# Antibody replacements at the tyrosine face of a BsuPI domain

A tyrosine stands on a strand of this target, just past a loop proline, offering both an aromatic ring to pack against and a hydroxyl for hydrogen bonding. The target is the intracellular proteinase inhibitor BsuPI domain-containing protein from a Caldilineae bacterium, possibly a single domain of it, and the binder is an antibody Fv.

Target sequence: MGSTPIHPRYPLRASGVIQWPYPESLMNLQEIPLNFDAGPLRIERMAVHPYPDLKRLWVRIQLSAFERPPNVLLQCLDADGREVAEMLLVEWRDPYISLTMHLRNGIAGGSYTLRAELARDEELLDSKEYPFILEFREVEEASP

Starting antibody: VH: DVQLQESGPGLVKPSQSLSLTCTVTGYSDDSSALWNWIRQFPGNELEWMGYISYNGYTNYNPSLKSRISITRDTSKNQFFLQLNPVTTEDTATYYCAREDLLNPGKTYWGQGTLVTVSA VL: DIKMTQSPSLMSASPGEKVTMTCSASSSIDDVYWYQQKPRSSPKPWIYLTSVLESGVPARFSGSGSGTSYSLTISSMEAEDAATYYCQQQDNSLATFGAGTKLEIK

This is the structural model for those sequences.
Amino acid sequence: MGSTPIHPRYPLRASGVIQWPYPESLMNLQEIPLNFDAGPLRIERMAVHPYPDLKRLWVRIQLSAFERPPNVLLQCLDADGREVAEMLLVEWRDPYISLTMHLRNGIAGGSYTLRAELARDEELLDSKEYPFILEFREVEEASP
Amino acid sequence: DVQLQESGPGLVKPSQSLSLTCTVTGYSDDSSALWNWIRQFPGNELEWMGYISYNGYTNYNPSLKSRISITRDTSKNQFFLQLNPVTTEDTATYYCAREDLLNPGKTYWGQGTLVTVSA
Amino acid sequence: DIKMTQSPSLMSASPGEKVTMTCSASSSIDDVYWYQQKPRSSPKPWIYLTSVLESGVPARFSGSGSGTSYSLTISSMEAEDAATYYCQQQDNSLATFGAGTKLEIK
Repeated sequence: MGSTPIHPRYPLRASGVIQWPYPESLMNLQEIPLNFDAGPLRIERMAVHPYPDLKRLWVRIQLSAFERPPNVLLQCLDADGREVAEMLLVEWRDPYISLTMHLRNGIAGGSYTLRAELARDEELLDSKEYPFILEFREVEEASP
Repeated sequence: DVQLQESGPGLVKPSQSLSLTCTVTGYSDDSSALWNWIRQFPGNELEWMGYISYNGYTNYNPSLKSRISITRDTSKNQFFLQLNPVTTEDTATYYCAREDLLNPGKTYWGQGTLVTVSA
Repeated sequence: DIKMTQSPSLMSASPGEKVTMTCSASSSIDDVYWYQQKPRSSPKPWIYLTSVLESGVPARFSGSGSGTSYSLTISSMEAEDAATYYCQQQDNSLATFGAGTKLEIK
């Protein structure tokens, strides 16, 4: 019916550390099924959609299910490997991530890579990269 | 096409439980889908209630946390809302909606079902 | 918790008039989403990422804004545009909607 997401997203800072924003007393810690088989915690899917201003990225990441929340490090790298945005999500409890990253210096039409790394207890659990071109494309309406 | 249809009792008494079913028809790849409940009060205010994912992860509006449960039956492409207990302030039109985390162009809403909470 | 305040709550416009309605957030957000709703229908996604029209939305619609102040504009009112319009924010861990602006045709 449309391209508008429904669920909440989390605010982005151009750089820095973002804590899980709800006090534990207000969270639904029971949302994760107690009997699920999580397997290794990993990044299942990623997508990046630049905003029309080409200064922000709409980032969507799906993690596998987990009992203990990971840290999620996000870095946007230019073609020379220089970091143009970063964000650290600390002990992140929502495996369905939708947020906005702000680029320090984006060049329209340039090649970029979003790198996501999962860590817990100082151990790297997974790392994935998503290459993209900094250009705005309208979200396509899909019919299965 | 993917279609969503809400169903359940249209009248519920205060202090009882409200239970609704969202039935999904048509095929879709559900691996990144989020199944939402949204309600609209008689004064037209909209409230996001929560979602359930394919893996059973739930995320609820904190204002409803003590009363809400969203569950699914994976064998029947059905998702359920329970709100317990209810008061007359829970009178609203209830919508289910599907969104896709990775593909925002796949957002679908049901037609809504009115639930009246009255003695 | 971010409160979304829409203004005006009710307005009328004649065919051809320019229409502007506003949506204010209690603190800075990255973008807003707009829905159109007609009687007996579910809310219909209308504008996303502040300014991008959903597929099938007429070009006379536009959205703009930043920070705490956002607007939806219809450059030339048509009878079919009579509806209630809602803005929504999703940036603060909680999806919240404005109370709506009801737009009537004169």

All structures and binding outcomes here were computed, and none was measured. Numbering runs sequentially along each chain and follows no antibody scheme. Each design was built from and compared with the current lead, initially the starting antibody.

## Design 1: heavy-chain Ser31→Trp

Heavy-chain Ser31, in CDR-H1, hydrogen-bonded to target Arg45 and, through its backbone, to Gln62. The replacement was predicted to weaken binding greatly, and no reliable pose emerged. A bulky indole probably suited this polar spot less well than a small hydroxyl.

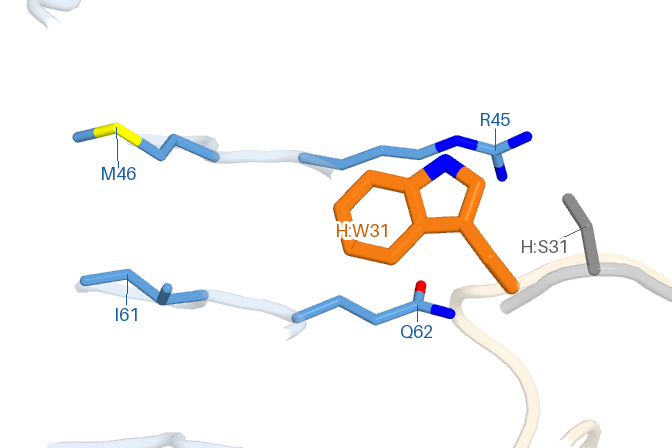
Heavy-chain Ser31→Trp is overlaid on the earlier pose near target Arg45 and Gln62, with the old side chain gray, the new one orange and target residues blue. These views use one predicted model apiece and draw its polar contacts as dashes; the description keeps to bonds found in a majority of the models.

## Design 2: light-chain Gln90→Glu

Light-chain Gln90, in CDR-L3, packed against target Pro5, hydrogen-bonded to its backbone and paired backbone to backbone with Arg9. With glutamate, predicted binding weakened and the pose was uncertain. Glutamate keeps glutamine's shape but cannot donate a side-chain hydrogen bond, which the proline carbonyl likely required.

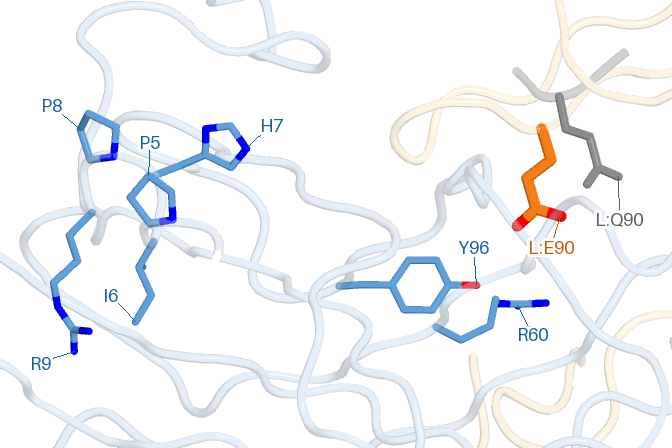
Light-chain Gln90→Glu is shown near target Pro5 and Arg9.

## Design 3: light-chain Leu49→Val

Light-chain Leu49, in CDR-L2, lay against target Tyr51 and Trp58. Binding was predicted to be diminished by the replacement, and the antibody could not be placed with confidence. The shorter valine may have been unable to reach both rings.

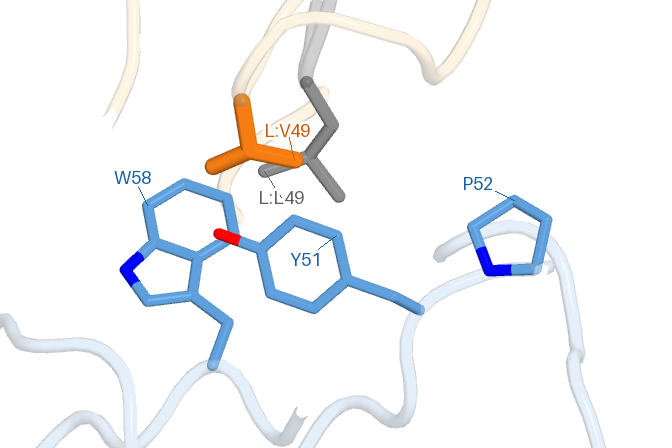
Light-chain Leu49→Val is shown with target Tyr51, Pro52 and Trp58.

## Design 4: light-chain Leu49→Arg

The same leucine, between target Tyr51 and Trp58, was replaced with a long, charged residue. Predicted affinity worsened, again without a dependable pose. Arginine can stack on aromatic rings, but a compact hydrocarbon apparently served this patch better. The starting antibody remained the current lead.

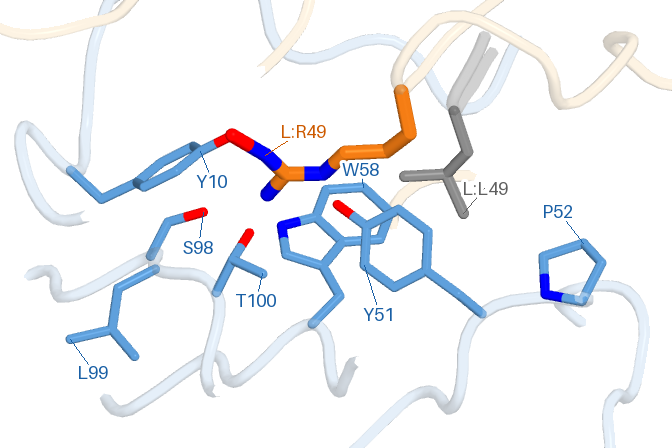
Light-chain Leu49→Arg is shown with target Tyr51, Trp58 and Thr100.

## Design 5: heavy-chain Leu34→Tyr

Heavy-chain Leu34, in CDR-H1, touched target His7 and Tyr96. The calculation suggested that tyrosine would weaken binding, and it gave no trustworthy pose. One possibility was that the hydroxyl, which is costly to bury without a partner, fitted poorly in this interface.

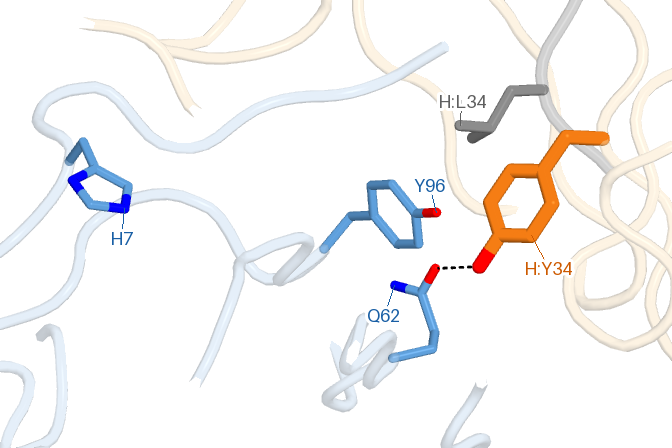
Heavy-chain Leu34→Tyr is shown near target His7, Gln62 and Tyr96.

## Design 6: heavy-chain Ser32→His and Ser53→Tyr, light-chain Asp91→Phe

Heavy-chain Ser32 grazed target Arg45 and Gln62, while heavy-chain Ser53, in CDR-H2, packed against and hydrogen-bonded to Tyr96. Light-chain Asp91 formed a salt bridge with target Arg9. With all three replacements, predicted binding fell sharply and no pose was convincing. Crowding or the forfeited charge pair could have been responsible, but the effects could not be separated.

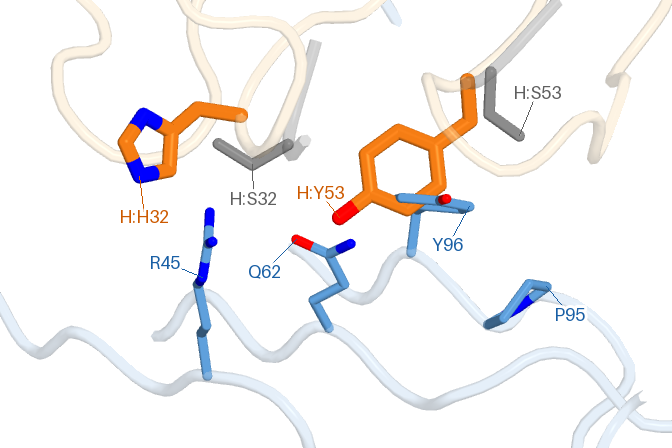
Heavy-chain Ser53→Tyr and Ser32→His are overlaid on the earlier pose near target Arg45, Gln62 and Tyr96.

## Design 7: heavy-chain Leu101→Phe and Leu102→Asn, light-chain Asp31→Ser

In CDR-H3, heavy-chain Leu101 rested on target Arg60, Gln62 and Tyr96, and heavy-chain Leu102 on Arg45 and Met46. Light-chain Asp31 packed against and hydrogen-bonded to target Tyr51. Binding was predicted to be enhanced by the combination, which became the current lead.

In a shifted pose, heavy-chain Phe101 kept the leucine's partners and added target Ile61 and a backbone hydrogen bond to Arg60. The backbone of heavy-chain Asn102 bonded to target His49, while light-chain Ser31 only brushed Tyr51. Heavy-chain Glu99 also gained a salt bridge to target Arg60. Closer seating of CDR-H3 may have helped, although this design isolated no single replacement.

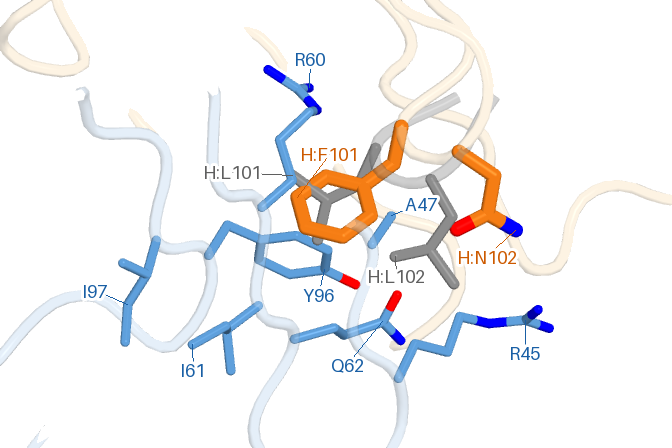
Heavy-chain Leu101→Phe and Leu102→Asn are shown with target Arg45, Arg60, Gln62 and Tyr96.

## Design 8: heavy-chain Phe101→Leu

This reversion removed the ring spanning target Arg60, Ile61, Gln62 and Tyr96. Predicted affinity declined, so phenylalanine stayed. In a shifted pose, leucine made backbone hydrogen bonds to target His49 and Arg60 but packed only against Arg60 and Tyr96. The broad, flat ring evidently contributed something, probably better coverage of the strands.

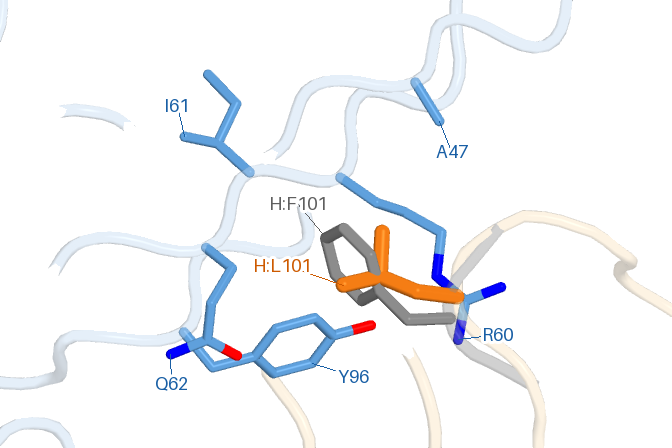
Heavy-chain Phe101→Leu is shown near target Arg60, Gln62 and Tyr96, with the earlier antibody laid onto the new pose.

## Design 9: heavy-chain Asn102→Met

Heavy-chain Asn102 engaged the target only through its backbone bond to His49. Methionine was expected to strengthen binding greatly, and this design became the current lead. The pose moved, preserving that bond while the new side chain packed against target Arg45, Met46 and Arg60. Arginines have hydrocarbon stems beneath their charged tips, and a flexible, nonpolar chain probably covered these better than a short amide.

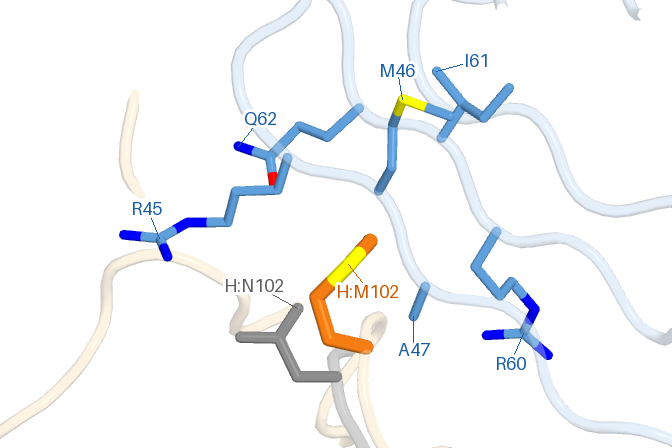
Heavy-chain Asn102→Met is shown with target Arg45, Met46 and Arg60.

## Design 10: heavy-chain Gly56→Leu, Tyr57→Asp and Phe101→Pro

In the heavy chain, Gly56 had no consistent target contact, and Tyr57 lay against target Pro95 and Tyr96. Heavy-chain Phe101 now covered target Arg60, Tyr96, Ile97 and Ser98, with a backbone bond to Arg60. With these replacements, predicted binding weakened severely and no credible pose remained. Removing both rings from target Tyr96 was a plausible cause, as was restricting the loop backbones by losing glycine and adding proline.

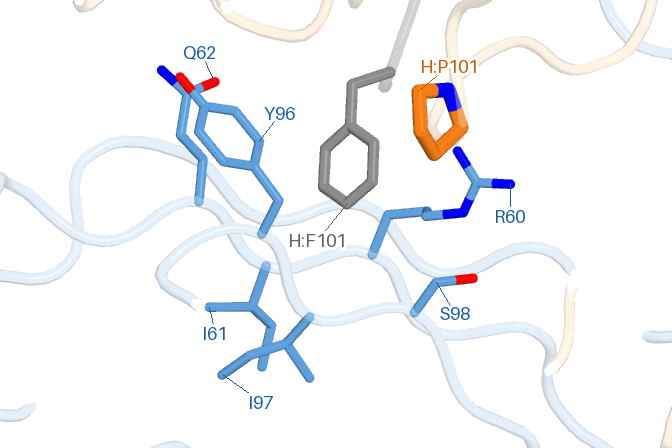
Heavy-chain Phe101→Pro is overlaid on the earlier pose near target Arg60, Tyr96 and Ser98.

## Design 11: heavy-chain Tyr54→His, light-chain Tyr48→Leu and Leu53→Val

Heavy-chain Tyr54 made no lasting contact, and light-chain Leu53 skimmed target Glu138. Light-chain Tyr48, a framework residue, packed against target Trp58 and Val139 and hydrogen-bonded to the Val139 backbone. Modelled binding was diminished by this set.

Light-chain Leu48 retained only the packing on target Val139. Heavy-chain His54 grazed target Tyr96, and light-chain Val53 had no stable partner. Losing the framework tyrosine's ring and hydroxyl was the most visible explanation, though it was not tested alone.

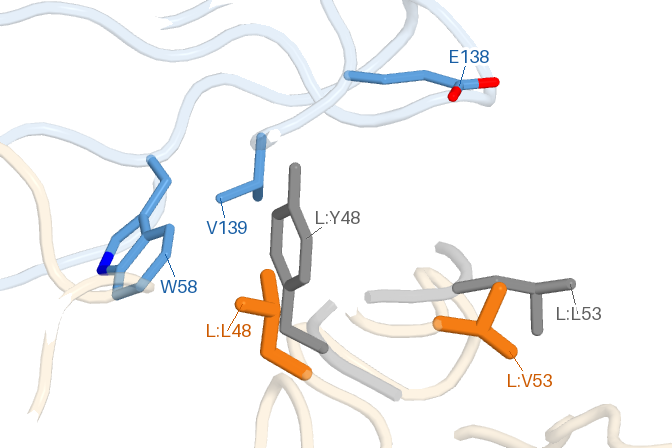
Light-chain Tyr48→Leu and Leu53→Val are shown with target Trp58, Glu138 and Val139.

## Design 12: heavy-chain Tyr57→Trp and Glu99→Trp, light-chain Tyr33→Leu

Heavy-chain Tyr57 touched target Pro95 and Tyr96, heavy-chain Glu99 paired with Arg60, and light-chain Tyr33 touched Trp58. Predicted affinity was roughly maintained, and the current lead was kept.

As the pose shifted, heavy-chain Trp57 reached target Ala65, Phe66 and Pro95, while heavy-chain Trp99 and light-chain Leu33 made no persistent contact. New packing may have offset the losses, and the salt bridge appeared dispensable in this combination.

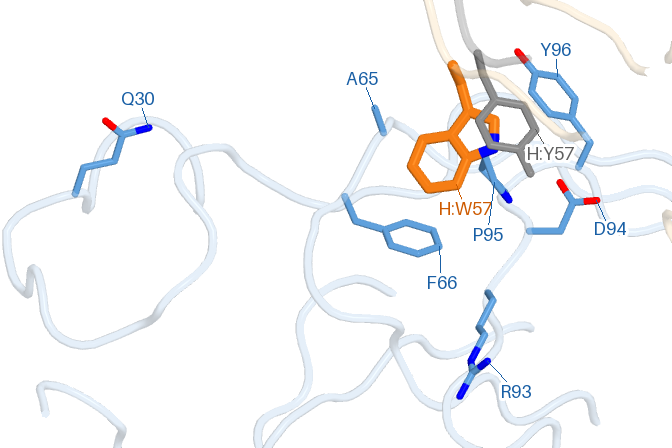
Heavy-chain Tyr57→Trp is shown with target Ala65, Phe66, Pro95 and Tyr96.

## Design 13: light-chain Leu49→Val, Asn92→Arg and Ser93→Tyr

Light-chain Leu49 lay against target Tyr51 and Trp58. In CDR-L3, light-chain Asn92 had no regular partner and Ser93 just reached target Asp94. The prediction was that these replacements left binding about unchanged, and they were not retained.

In an adjusted pose, light-chain Val49 touched only target Trp58, and light-chain Arg92 brushed Tyr22. Light-chain Tyr93 packed against target Tyr22, Leu26 and Met27 and hydrogen-bonded to the Leu26 backbone. This new patch perhaps compensated for valine, which had been unfavorable alone in the starting antibody.

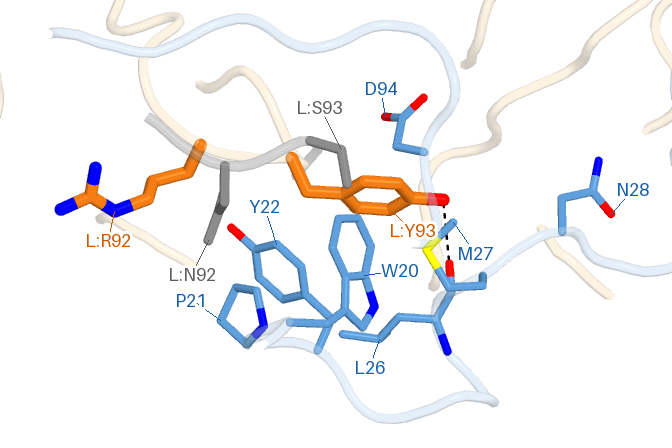
Light-chain Ser93→Tyr and Asn92→Arg are shown near target Tyr22, Leu26 and Met27.

## Design 14: heavy-chain Leu34→Phe

Heavy-chain Leu34 by now packed only against target Tyr96. With phenylalanine, predicted binding improved, giving a new current lead.

The ring kept the same partner, but the pose shifted. Heavy-chain Tyr54 gained packing and a hydrogen bond at target Gln62, and the heavy-chain Ser31 backbone bonded to Arg45, while the salt bridge to target Arg60 disappeared. Aromatic packing may have seated the loops more favorably. Tyrosine's earlier loss could have reflected either its hydroxyl or the different interface of the starting antibody.

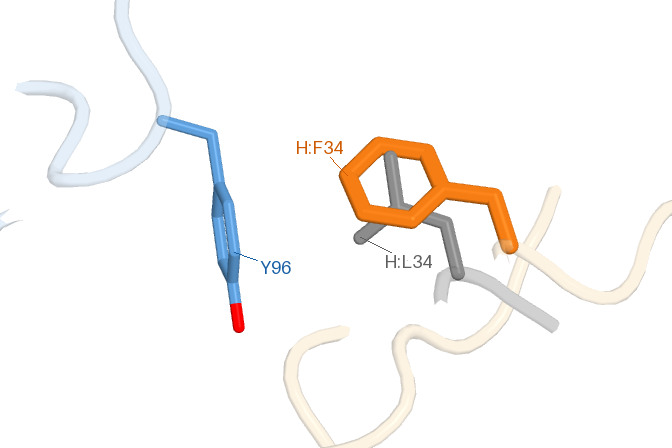
Heavy-chain Leu34→Phe is shown beside target Tyr96.

## Design 15: heavy-chain Tyr54→Gln and Phe101→Leu, light-chain Tyr33→Leu

Heavy-chain Tyr54 packed against target Gln62 and Tyr96 and hydrogen-bonded to Gln62. Heavy-chain Phe101 covered target Arg60 and Tyr96, and light-chain Tyr33 grazed Trp58. Binding was predicted to be greatly diminished, and the antibody adopted a different pose.

Heavy-chain Gln54 scarcely reached target Tyr96, heavy-chain Leu101 touched Arg60, Gln62 and Tyr96, and light-chain Leu33 had no steady partner. Stripping rings from around target Tyr96 was a likely cause, consistent with design 8, but each replacement's share was unknown.

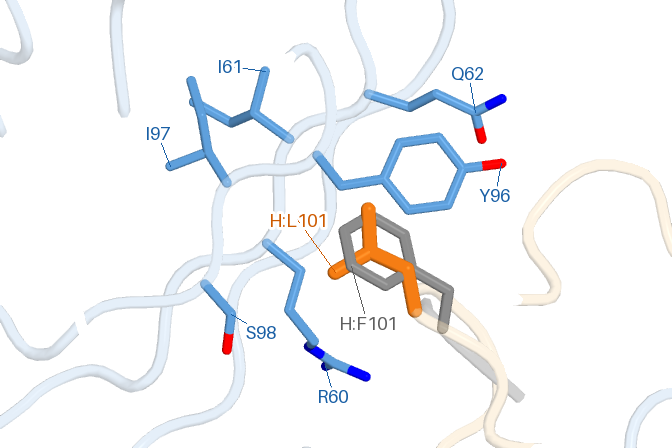
Heavy-chain Phe101→Leu is shown with target Arg60, Gln62 and Tyr96.

## Design 16: heavy-chain Asn103→Phe

Heavy-chain Asn103, in CDR-H3, hydrogen-bonded to target His49 and touched Val139. Predicted affinity held about steady, so asparagine was kept. Phenylalanine packed against both residues, apparently exchanging a hydrogen bond for nonpolar contact of similar value.

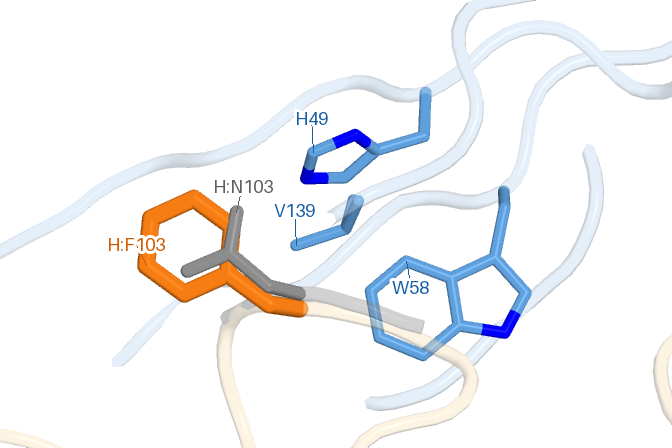
Heavy-chain Asn103→Phe is shown with target His49, Trp58 and Val139.

## The resulting antibody

Design 14 was the best overall, carrying heavy-chain Leu34→Phe, Leu101→Phe and Leu102→Met with light-chain Asp31→Ser. Its interface was modelled with confidence, and its predicted binding far exceeded that of the starting antibody.

Final antibody: VH: DVQLQESGPGLVKPSQSLSLTCTVTGYSDDSSAFWNWIRQFPGNELEWMGYISYNGYTNYNPSLKSRISITRDTSKNQFFLQLNPVTTEDTATYYCAREDFMNPGKTYWGQGTLVTVSA VL: DIKMTQSPSLMSASPGEKVTMTCSASSSIDSVYWYQQKPRSSPKPWIYLTSVLESGVPARFSGSGSGTSYSLTISSMEAEDAATYYCQQQDNSLATFGAGTKLEIK

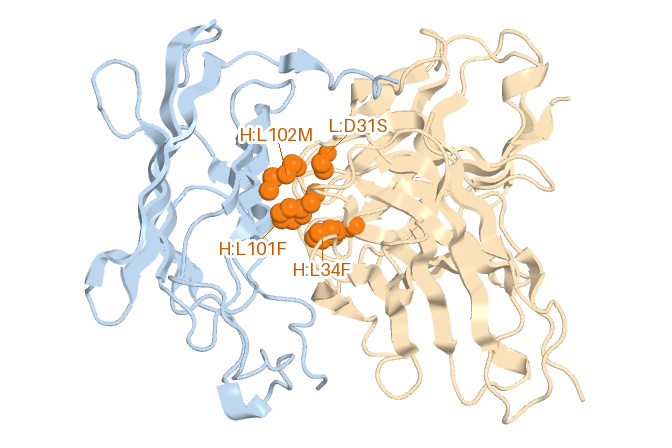
The final complex is shown with the target pale blue, the antibody pale orange and side chains that differ from the start as orange spheres.

## What the target wants from a binder

The predictions favored aromatic packing around target Tyr96, supplied by heavy-chain Phe34, Tyr54, Tyr57 and Phe101. Single replacements supported phenylalanine over leucine at heavy-chain positions 34 and 101. The largest predicted gain came from methionine at heavy-chain 102, whose flexible, nonpolar side chain finally lay across target Arg45, Ala47 and Arg60. A salt bridge to that arginine pair did not appear necessary.

Around this core, the models favored a small polar residue at heavy-chain 31, facing target Arg45, and leucine at light-chain 49, against target Tyr51. Heavy-chain Ser53 and Asn55 hydrogen-bonded to target Tyr96, though neither was tested alone, and heavy-chain 103 accepted either an amide or a ring.

The predictions argued against bulk at heavy-chain 31, a short amide at heavy-chain 102, valine or arginine alone at light-chain 49 and, in the starting antibody, tyrosine at heavy-chain 34 or glutamate at light-chain 90. Above all, they favored keeping the rings that surround target Tyr96.